Mutating a minibinder against TsaE

The target is the tRNA threonylcarbamoyladenosine biosynthesis protein TsaE from Flavobacteriales.

Target sequence: MVIEYSLNDLDIIAQTILSVITHKVIIFNGDMGTGKTTLIKALVKQLGSKDDVSSPTFSLVNTYETSNWDIYHFDLYRLNSIEEAYDFGIEDYFISDNWLFIEWPEIIKELLPNDYHIISLETLGVEKRQLTLK

Starting minibinder sequence: DPELERLIEEFLILIPAGVNSMEAIQKTAEYNFLADKAEKNGSPEILKKLEKAKEELRAVLQKVIEEARASQ

Co-folded model of the target and the binder:
Amino acid sequence: MVIEYSLNDLDIIAQTILSVITHKVIIFNGDMGTGKTTLIKALVKQLGSKDDVSSPTFSLVNTYETSNWDIYHFDLYRLNSIEEAYDFGIEDYFISDNWLFIEWPEIIKELLPNDYHIISLETLGVEKRQLTLK
Amino acid sequence: DPELERLIEEFLILIPAGVNSMEAIQKTAEYNFLADKAEKNGSPEILKKLEKAKEELRAVLQKVIEEARASQ
């Protein structure tokens, strides 16, 4: 699925994504500044969390709570090796029945479960983006 | 379940038209997840959860769509 959108339409895009996906594990591809964290904020909001969303630059993972699910937001940009991912137990998160939103997934590619979605973001203009959902 | 699939498709059309229901979105997501899981591995526990999710989703979508039509 390919969608062009304005940053003003993030709530509608998040609603559409959540209404069509079949897996709770989502990896996010895109260069810095394409709006990955901003889209994750919209997704977290639509799932019913009132928590503040920001990139977990120091902790590697933030947890957001809803009445039905926990949401785990990973930012792996600063991860230096797959061994560091093992050390904080990332595999235990994959076997949970909770949402996983993963920015900068490249170093843990081999650890991903069989069933996950890929969201790829590309800048088309100042406020325009293209989203590819697989 | 052809009726439920039709309700979901109608709801998807209403989202860009500005109809917003967090409950409908969350129950659609839960249904889609359970339906996929049941198709791959339909344990009795998964099938029971799927039937409950279907019932709840149908009720929520019927309400949301009826309210959207009434307010057009």
């Amino acid at each position: 699925m390919v969608i062009e959108y304005s940053l003003n339409d993030l709530d509608i895009i998040a609603q559409t994504i959540l209404s069509v996906i079949t897996h709770k594990v989502i990896i996010f591809n895109g260069d810095m500044g394409t709006g990955k964290t901003t889209l994750i904020k919209a997704l977290v909001k639509q799932l019913g969390s009132k928590d503040d969303v920001s990139s977990p630059t120091f902790s590697l993972v933030n947890t957001y709570e809803t009445s039905n699910w926990d949401i785990y937001h990973f930012d792996l940009y600063r991860l230096n090796s797959i061994e560091e991912a093992y050390d904080f137990g990332i595999e235990d998160y994959f076997i949970s029945d909770n949402w996983l939103f993963i920015e900068w997934p490249e170093i843990i590619k081999e650890l991903l479960p069989n069933d996950y979605h890929i969201i790829s973001l590309e800048t088309l203009g100042v406020e325009k983006r293209q989203l590819t959902l697989k | 379940d052809p009726e439920l699939e039709r309700l979901i498709e109608e709801f998807l059309i209403l989202i860009p038209a500005g109809v917003n229901s967090m409950e409908a979105i969350q129950k659609t997501a839960e249904y889609n997840f359970l339906a996929d899981k049941a198709e791959k591995n339909g344990s009795p526990e998964i099938l029971k959860k799927l039937e409950k999710a279907k019932e709840e989703l149908r009720a929520v979508l019927q309400k949301v769509i009826e309210e959207a039509r009434a307010s057009q």

Every structure and outcome described here is a computed prediction, and none has been measured.

Round 1. Leucine in place of the binder's Phe11 is predicted to make binding no different. This position on the first helix only grazes target Ser19 with either side chain, so the aromatic ring seems to add little to the interface. The starting design remains the parent sequence, the one that new mutations are made on and compared with.

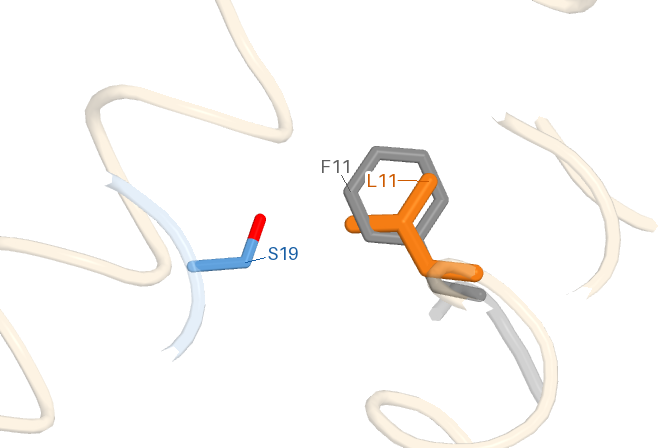
Leucine in place of Phe11 near target Ser19, with the old side chain gray, the new one orange and the target blue. The close-ups each come from a single predicted structure, whose polar contacts are dashed; only those that persist from model to model count as bonds in the text.

Round 2. Methionine goes in place of Ile25, on the binder's second helix, and the computed verdict is an impaired binder. Like isoleucine, it rests against target Gln15 and Leu18, and it also reaches Gln46. However, binder Gln26 loses its hydrogen bond to the Gln46 backbone, suggesting that the longer side chain disturbs its neighbor. Ile25 stays.

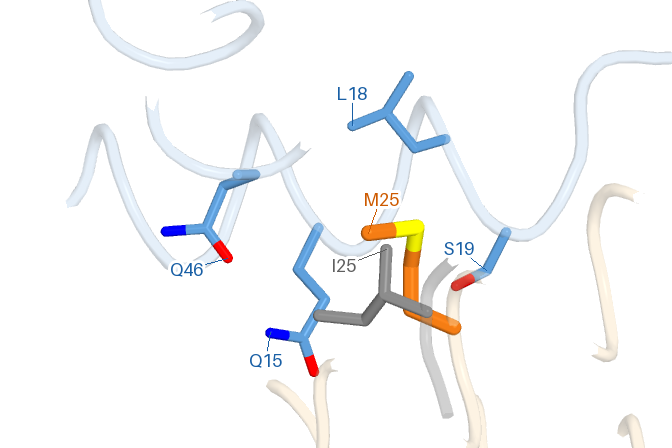
Methionine in place of Ile25, with target Gln15, Leu18, Ser19 and Gln46.

Round 3. In the model, glutamate in place of Ala29 appears to compromise binding severely. The alanine, on the second helix, lightly touches target Leu18 and Trp99, and the variant cannot be placed reliably on the target. A larger, charged group probably fits poorly beside these hydrophobic residues. The mutation is dropped.

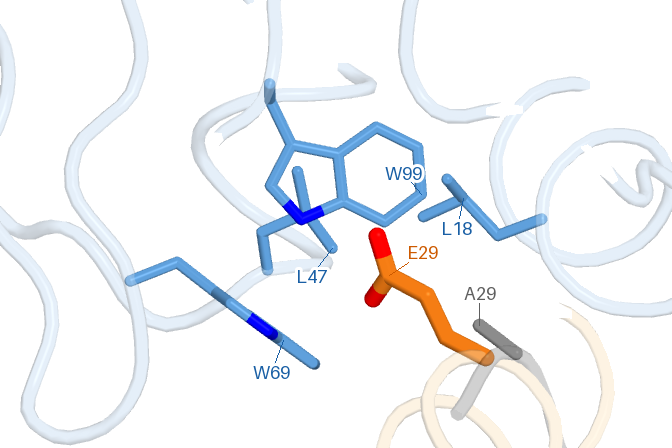
Glutamate in place of Ala29, laid onto the parent's pose beside target Leu18, Leu47, Trp69 and Trp99.

Round 4. With valine in place of Ile15 and phenylalanine in place of Gln26, predicted affinity falls far below that of the parent sequence. Ile15 had packed on target Gln15, while Gln26 had hydrogen-bonded to the backbone of target Gln46 and Leu47 and lain against Leu47 and Trp69. No dependable pose emerges. Phenylalanine cannot form those bonds, but either mutation could be responsible, and neither is kept.

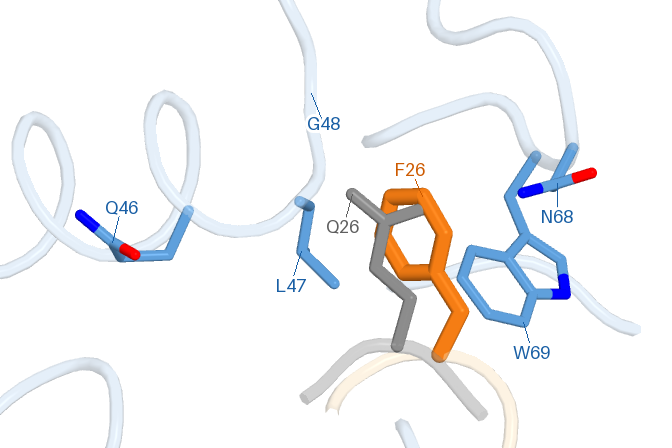
Phenylalanine in place of Gln26, with target Gln46, Leu47, Gly48, Asn68 and Trp69.

Round 5. On this prediction, isoleucine in place of Lys40 would make binding weaker. The lysine, far along the second helix, forms a salt bridge with target Asp115, which isoleucine hardly reaches. Losing the charge pair is the likely cost, especially with the binder's negative Asp36 also near Asp115. Lys40 stays.

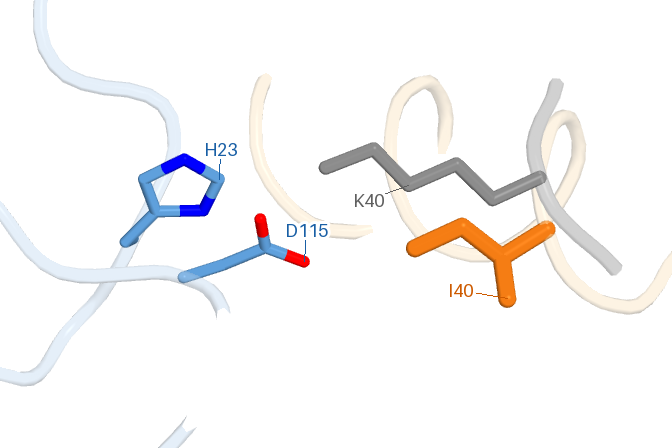
Isoleucine in place of Lys40, with target His23 and Asp115.

Round 6. Glutamate in place of Asp36 gives a roughly equivalent binder in the model. The aspartate sits on target Thr22, close to the like charge of Asp115. Glutamate keeps the Thr22 contact, adds target His23 and no longer crowds Asp115, yet these shifts bring no clear benefit. The parent sequence is unchanged.

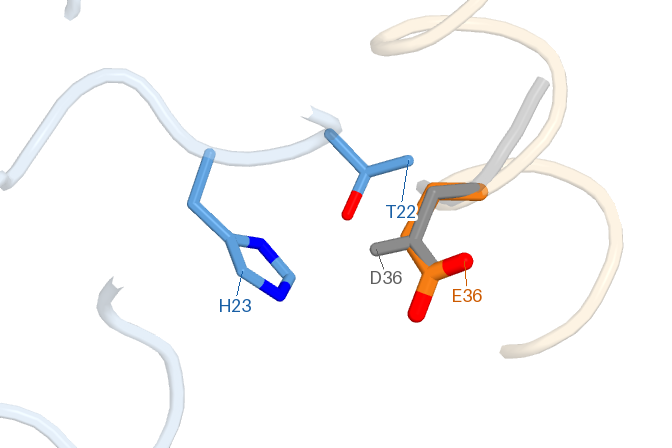
Glutamate in place of Asp36, with target Thr22 and His23.

Round 7. As modelled, leucine in place of Ile15 together with alanine in place of Glu30 appears to compromise binding. Leucine still lies against target Gln15, alanine gives up a faint contact with target Trp69, and binder Gln26 gains a hydrogen bond to target Asn68. These contacts do not explain the decline, and both mutations are dropped.

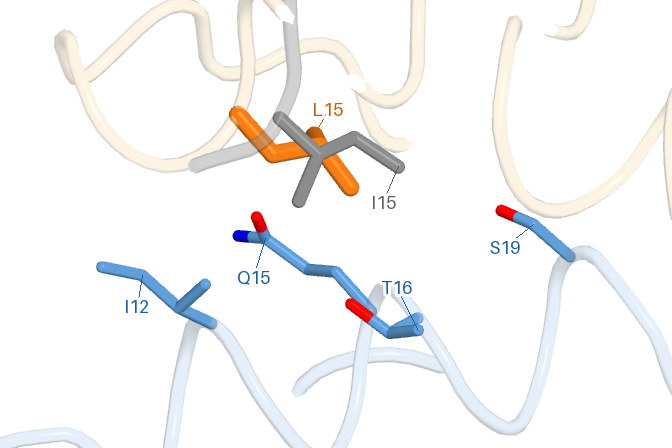
Leucine in place of Ile15, with target Ile12, Gln15, Thr16 and Ser19.

Round 8. With tyrosine in place of Phe11, predicted affinity stays near that of the parent sequence. The ring still only brushes target Ser19. Elsewhere, binder Asn20 goes from hydrogen bonding with target Gln15 to packing against it, and binder Gln26 trades its bond to the target's Gln46 backbone for one to Asn68. Position 11 again looks tolerant, and phenylalanine remains.

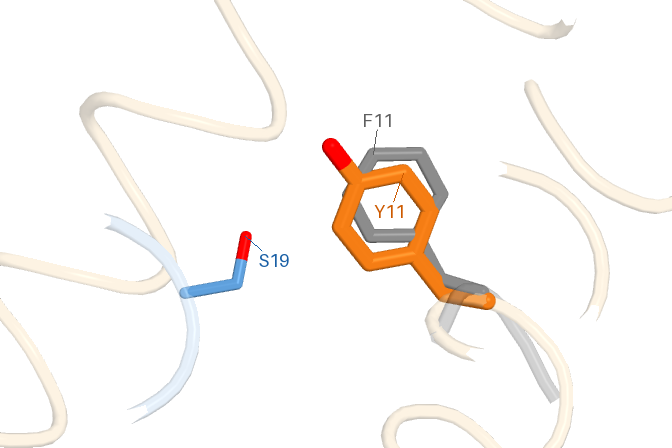
Tyrosine in place of Phe11, with target Ser19.

Round 9. Glutamine in place of Met22 is expected to leave binding much the same. At the start of the second helix, methionine leans on target Lys45, whereas glutamine hydrogen-bonds to that residue's backbone. Binder Gln26 also picks up a bond to target Asn68. Polar contact seems a fair exchange for packing here, and the parent sequence keeps Met22.

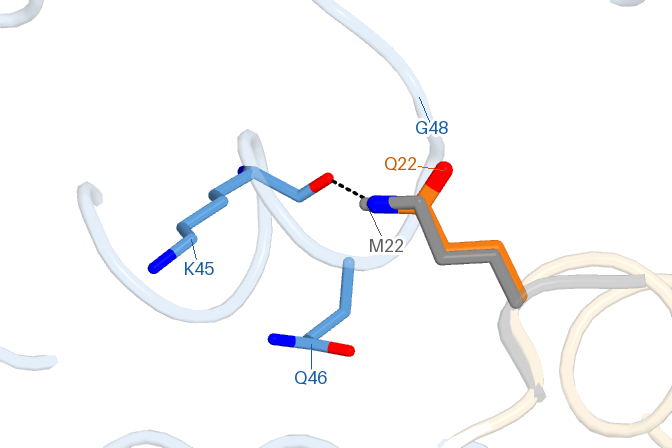
Glutamine in place of Met22, with target Lys45, Gln46 and Gly48.

Round 10. For tyrosine in place of Asp36, the predicted verdict is an improved binder. Where aspartate touched target Thr22 and faced a like charge, tyrosine spreads across Thr22, His23 and Asp115 and hydrogen-bonds to Asp115. Glutamate eased the charge crowding to no effect, so the gain plausibly comes from a neutral ring that engages Asp115 directly. Tyr36 enters the parent sequence.

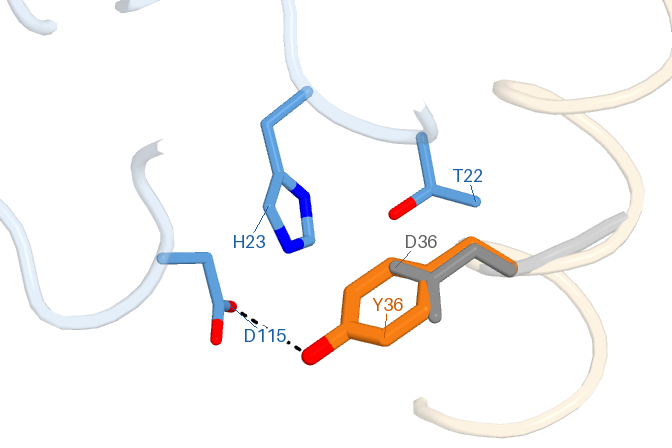
Tyrosine in place of Asp36, with target Thr22, His23 and Asp115.

Round 11. Valine in place of Ile15, paired with phenylalanine in place of Asn32, appears to compromise predicted binding badly. In the parent sequence, Ile15 contacts target Ile12 and Gln15, and Asn32 hydrogen-bonds to the backbone of target Ser19. The variant has no trustworthy placement. A bulky ring may not fit where the amide meets the backbone, though valine, never tried alone, may also contribute. Both are discarded.

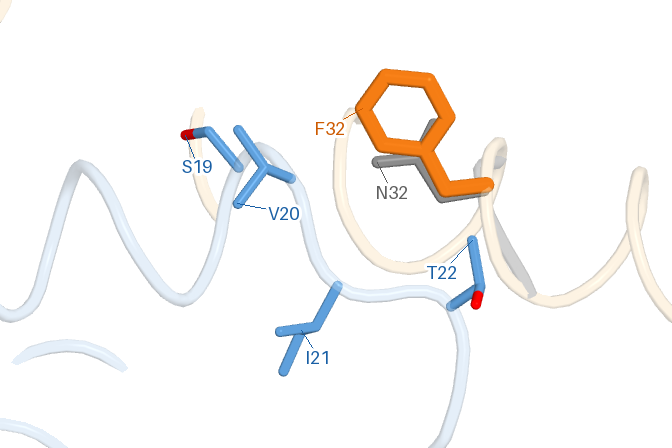
Phenylalanine in place of Asn32, laid onto the parent's pose beside target Ser19, Val20, Ile21 and Thr22.

Round 12. With tyrosine in place of Phe33, computed affinity rises far above that of the parent sequence. Phenylalanine lay along the target loop from Ile21 to Lys24 and against Trp99. Tyrosine instead settles on target Lys24 and Asp97, hydrogen-bonding to the latter. Binder Ala29 now packs against target Trp99, and binder Glu30 gains a salt bridge to Lys24 and a hydrogen bond to target Trp69. The benefit may therefore reflect better seating of this whole stretch of helix. Tyr33 is carried forward.

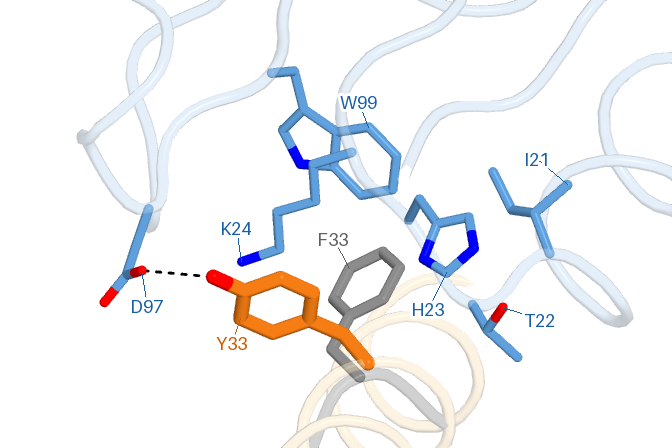
Tyrosine in place of Phe33, with target Ile21 through Lys24, Asp97 and Trp99.

Round 13. On this prediction, glycine in place of Ala29 and leucine in place of Glu30 would make binding far weaker. The pose becomes uncertain, so any explanation rests on the old contacts. Glycine lacks the methyl group that met target Trp99 and tends to loosen helices, while leucine cannot reproduce glutamate's polar links to target Lys24 and Trp69. Their effects cannot be separated, and neither is kept.

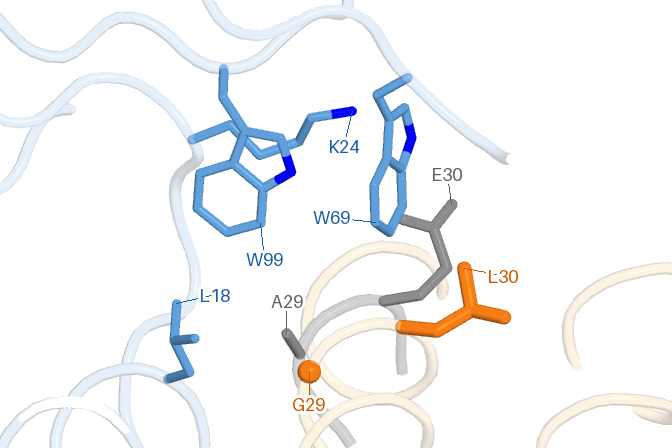
Glycine in place of Ala29 and leucine in place of Glu30, with target Leu18, Lys24, Trp69 and Trp99.

Round 14. Arginine in place of Tyr33 yields a greatly impaired binder in the model. It replaces tyrosine's hydrogen bond to target Asp97 with a salt bridge, but brings a positive charge up against target Lys24. Binder Glu30 loses its own bridge to Lys24, and binder Met22 and Gln26 lose their packing on target Gln46 and Leu47, respectively. Repulsion and lost contacts apparently outweigh the new charge pair, so Tyr33 stays.

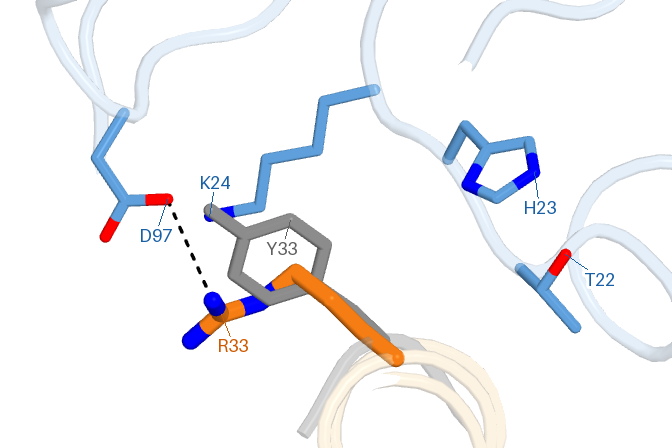
Arginine in place of Tyr33, with target Thr22, His23, Lys24 and Asp97.

Round 15. In the calculation, aspartate in place of Ser21 with threonine in place of Ile25 appears to boost binding. Ser21, in the loop before the second helix, had no lasting target contact, whereas Asp21 makes a backbone hydrogen bond to target Gln15. Threonine preserves isoleucine's packing on Gln15 and Leu18 and also hydrogen-bonds to Gln15. Binder Val19 gains a backbone bond to the same glutamine as binder Asn20 loses its bond there, and binder Leu12 and Ile15 pick up packing on target Thr16 and Ile12, respectively. A richer polar network may explain the gain, which belongs to the pair. Both join the parent sequence.

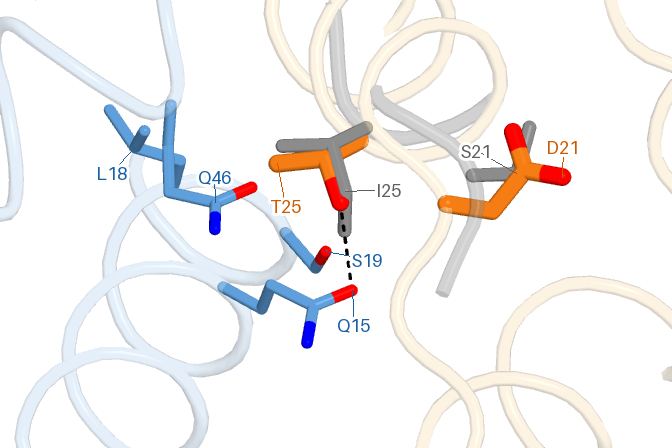
Aspartate in place of Ser21 and threonine in place of Ile25, with target Gln15, Leu18, Ser19 and Gln46.

Round 16. With glutamine in place of Met22 and tryptophan in place of Tyr33, the predicted affinity of the parent sequence is roughly retained. Glutamine again exchanges packing on target Lys45 for a bond to its backbone, and stays against Gln46. Tryptophan covers target Lys24 and Asp97 without tyrosine's hydrogen bond, and binder Leu12 slips off target Thr16. The tyrosine's bond may thus be dispensable, unless glutamine is compensating. Neither mutation is adopted.

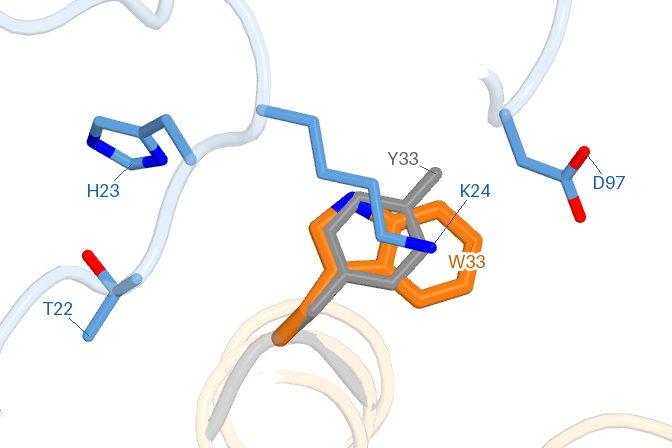
Tryptophan in place of Tyr33, with target Thr22, His23, Lys24 and Asp97.

The best design is the one from round 15, carrying Asp21, Thr25, Tyr33 and Tyr36. Its interface is modelled with confidence, and it is predicted to bind far better than the starting design.

Final sequence: DPELERLIEEFLILIPAGVNDMEATQKTAEYNYLAYKAEKNGSPEILKKLEKAKEELRAVLQKVIEEARASQ

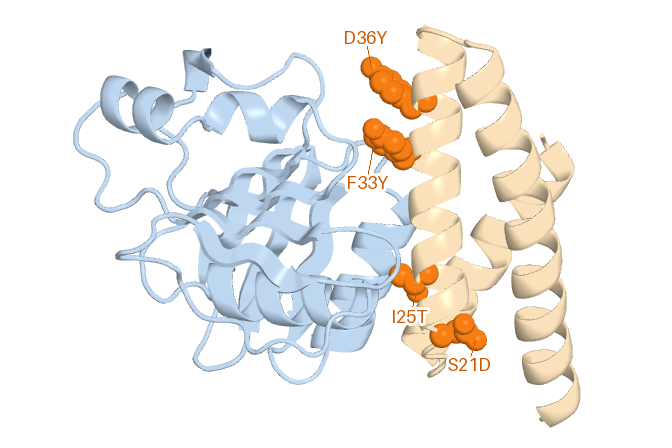
The final complex, with the target pale blue, the binder pale orange and the side chains that differ from the start as orange spheres.

The predictions favor a binder whose second helix carries most of the interface, with uncharged aromatic side chains facing the target's loop aspartates. Tyrosine at binder position 33, against target Lys24 and Asp97, gives the largest predicted gain, and tryptophan appears acceptable there alongside Gln22. Tyrosine at 36 suits target Thr22, His23 and Asp115. Around target Gln15, the favored arrangement is Asp21 with Thr25, supported by hydrophobic Leu12 and Ile15 from the first helix.

Between these sites, the models favor keeping a small alanine at 29 against target Trp99. They also support glutamate at 30 for target Lys24 and Trp69, and the amides of Gln26 and Asn32 for the target's backbone, although these three were changed only in paired mutations. Binder positions 11 and 22 tolerate the alternatives tried.

The predictions argue against glutamate at 29, methionine at 25 and a positive charge at 33, beside target Lys24. Isoleucine at 40 is also unfavorable in the starting design, though the lysine's salt bridge is absent from the final interface. More broadly, every variant that puts a purely hydrophobic side chain in place of one making a hydrogen bond or salt bridge is predicted to bind less well.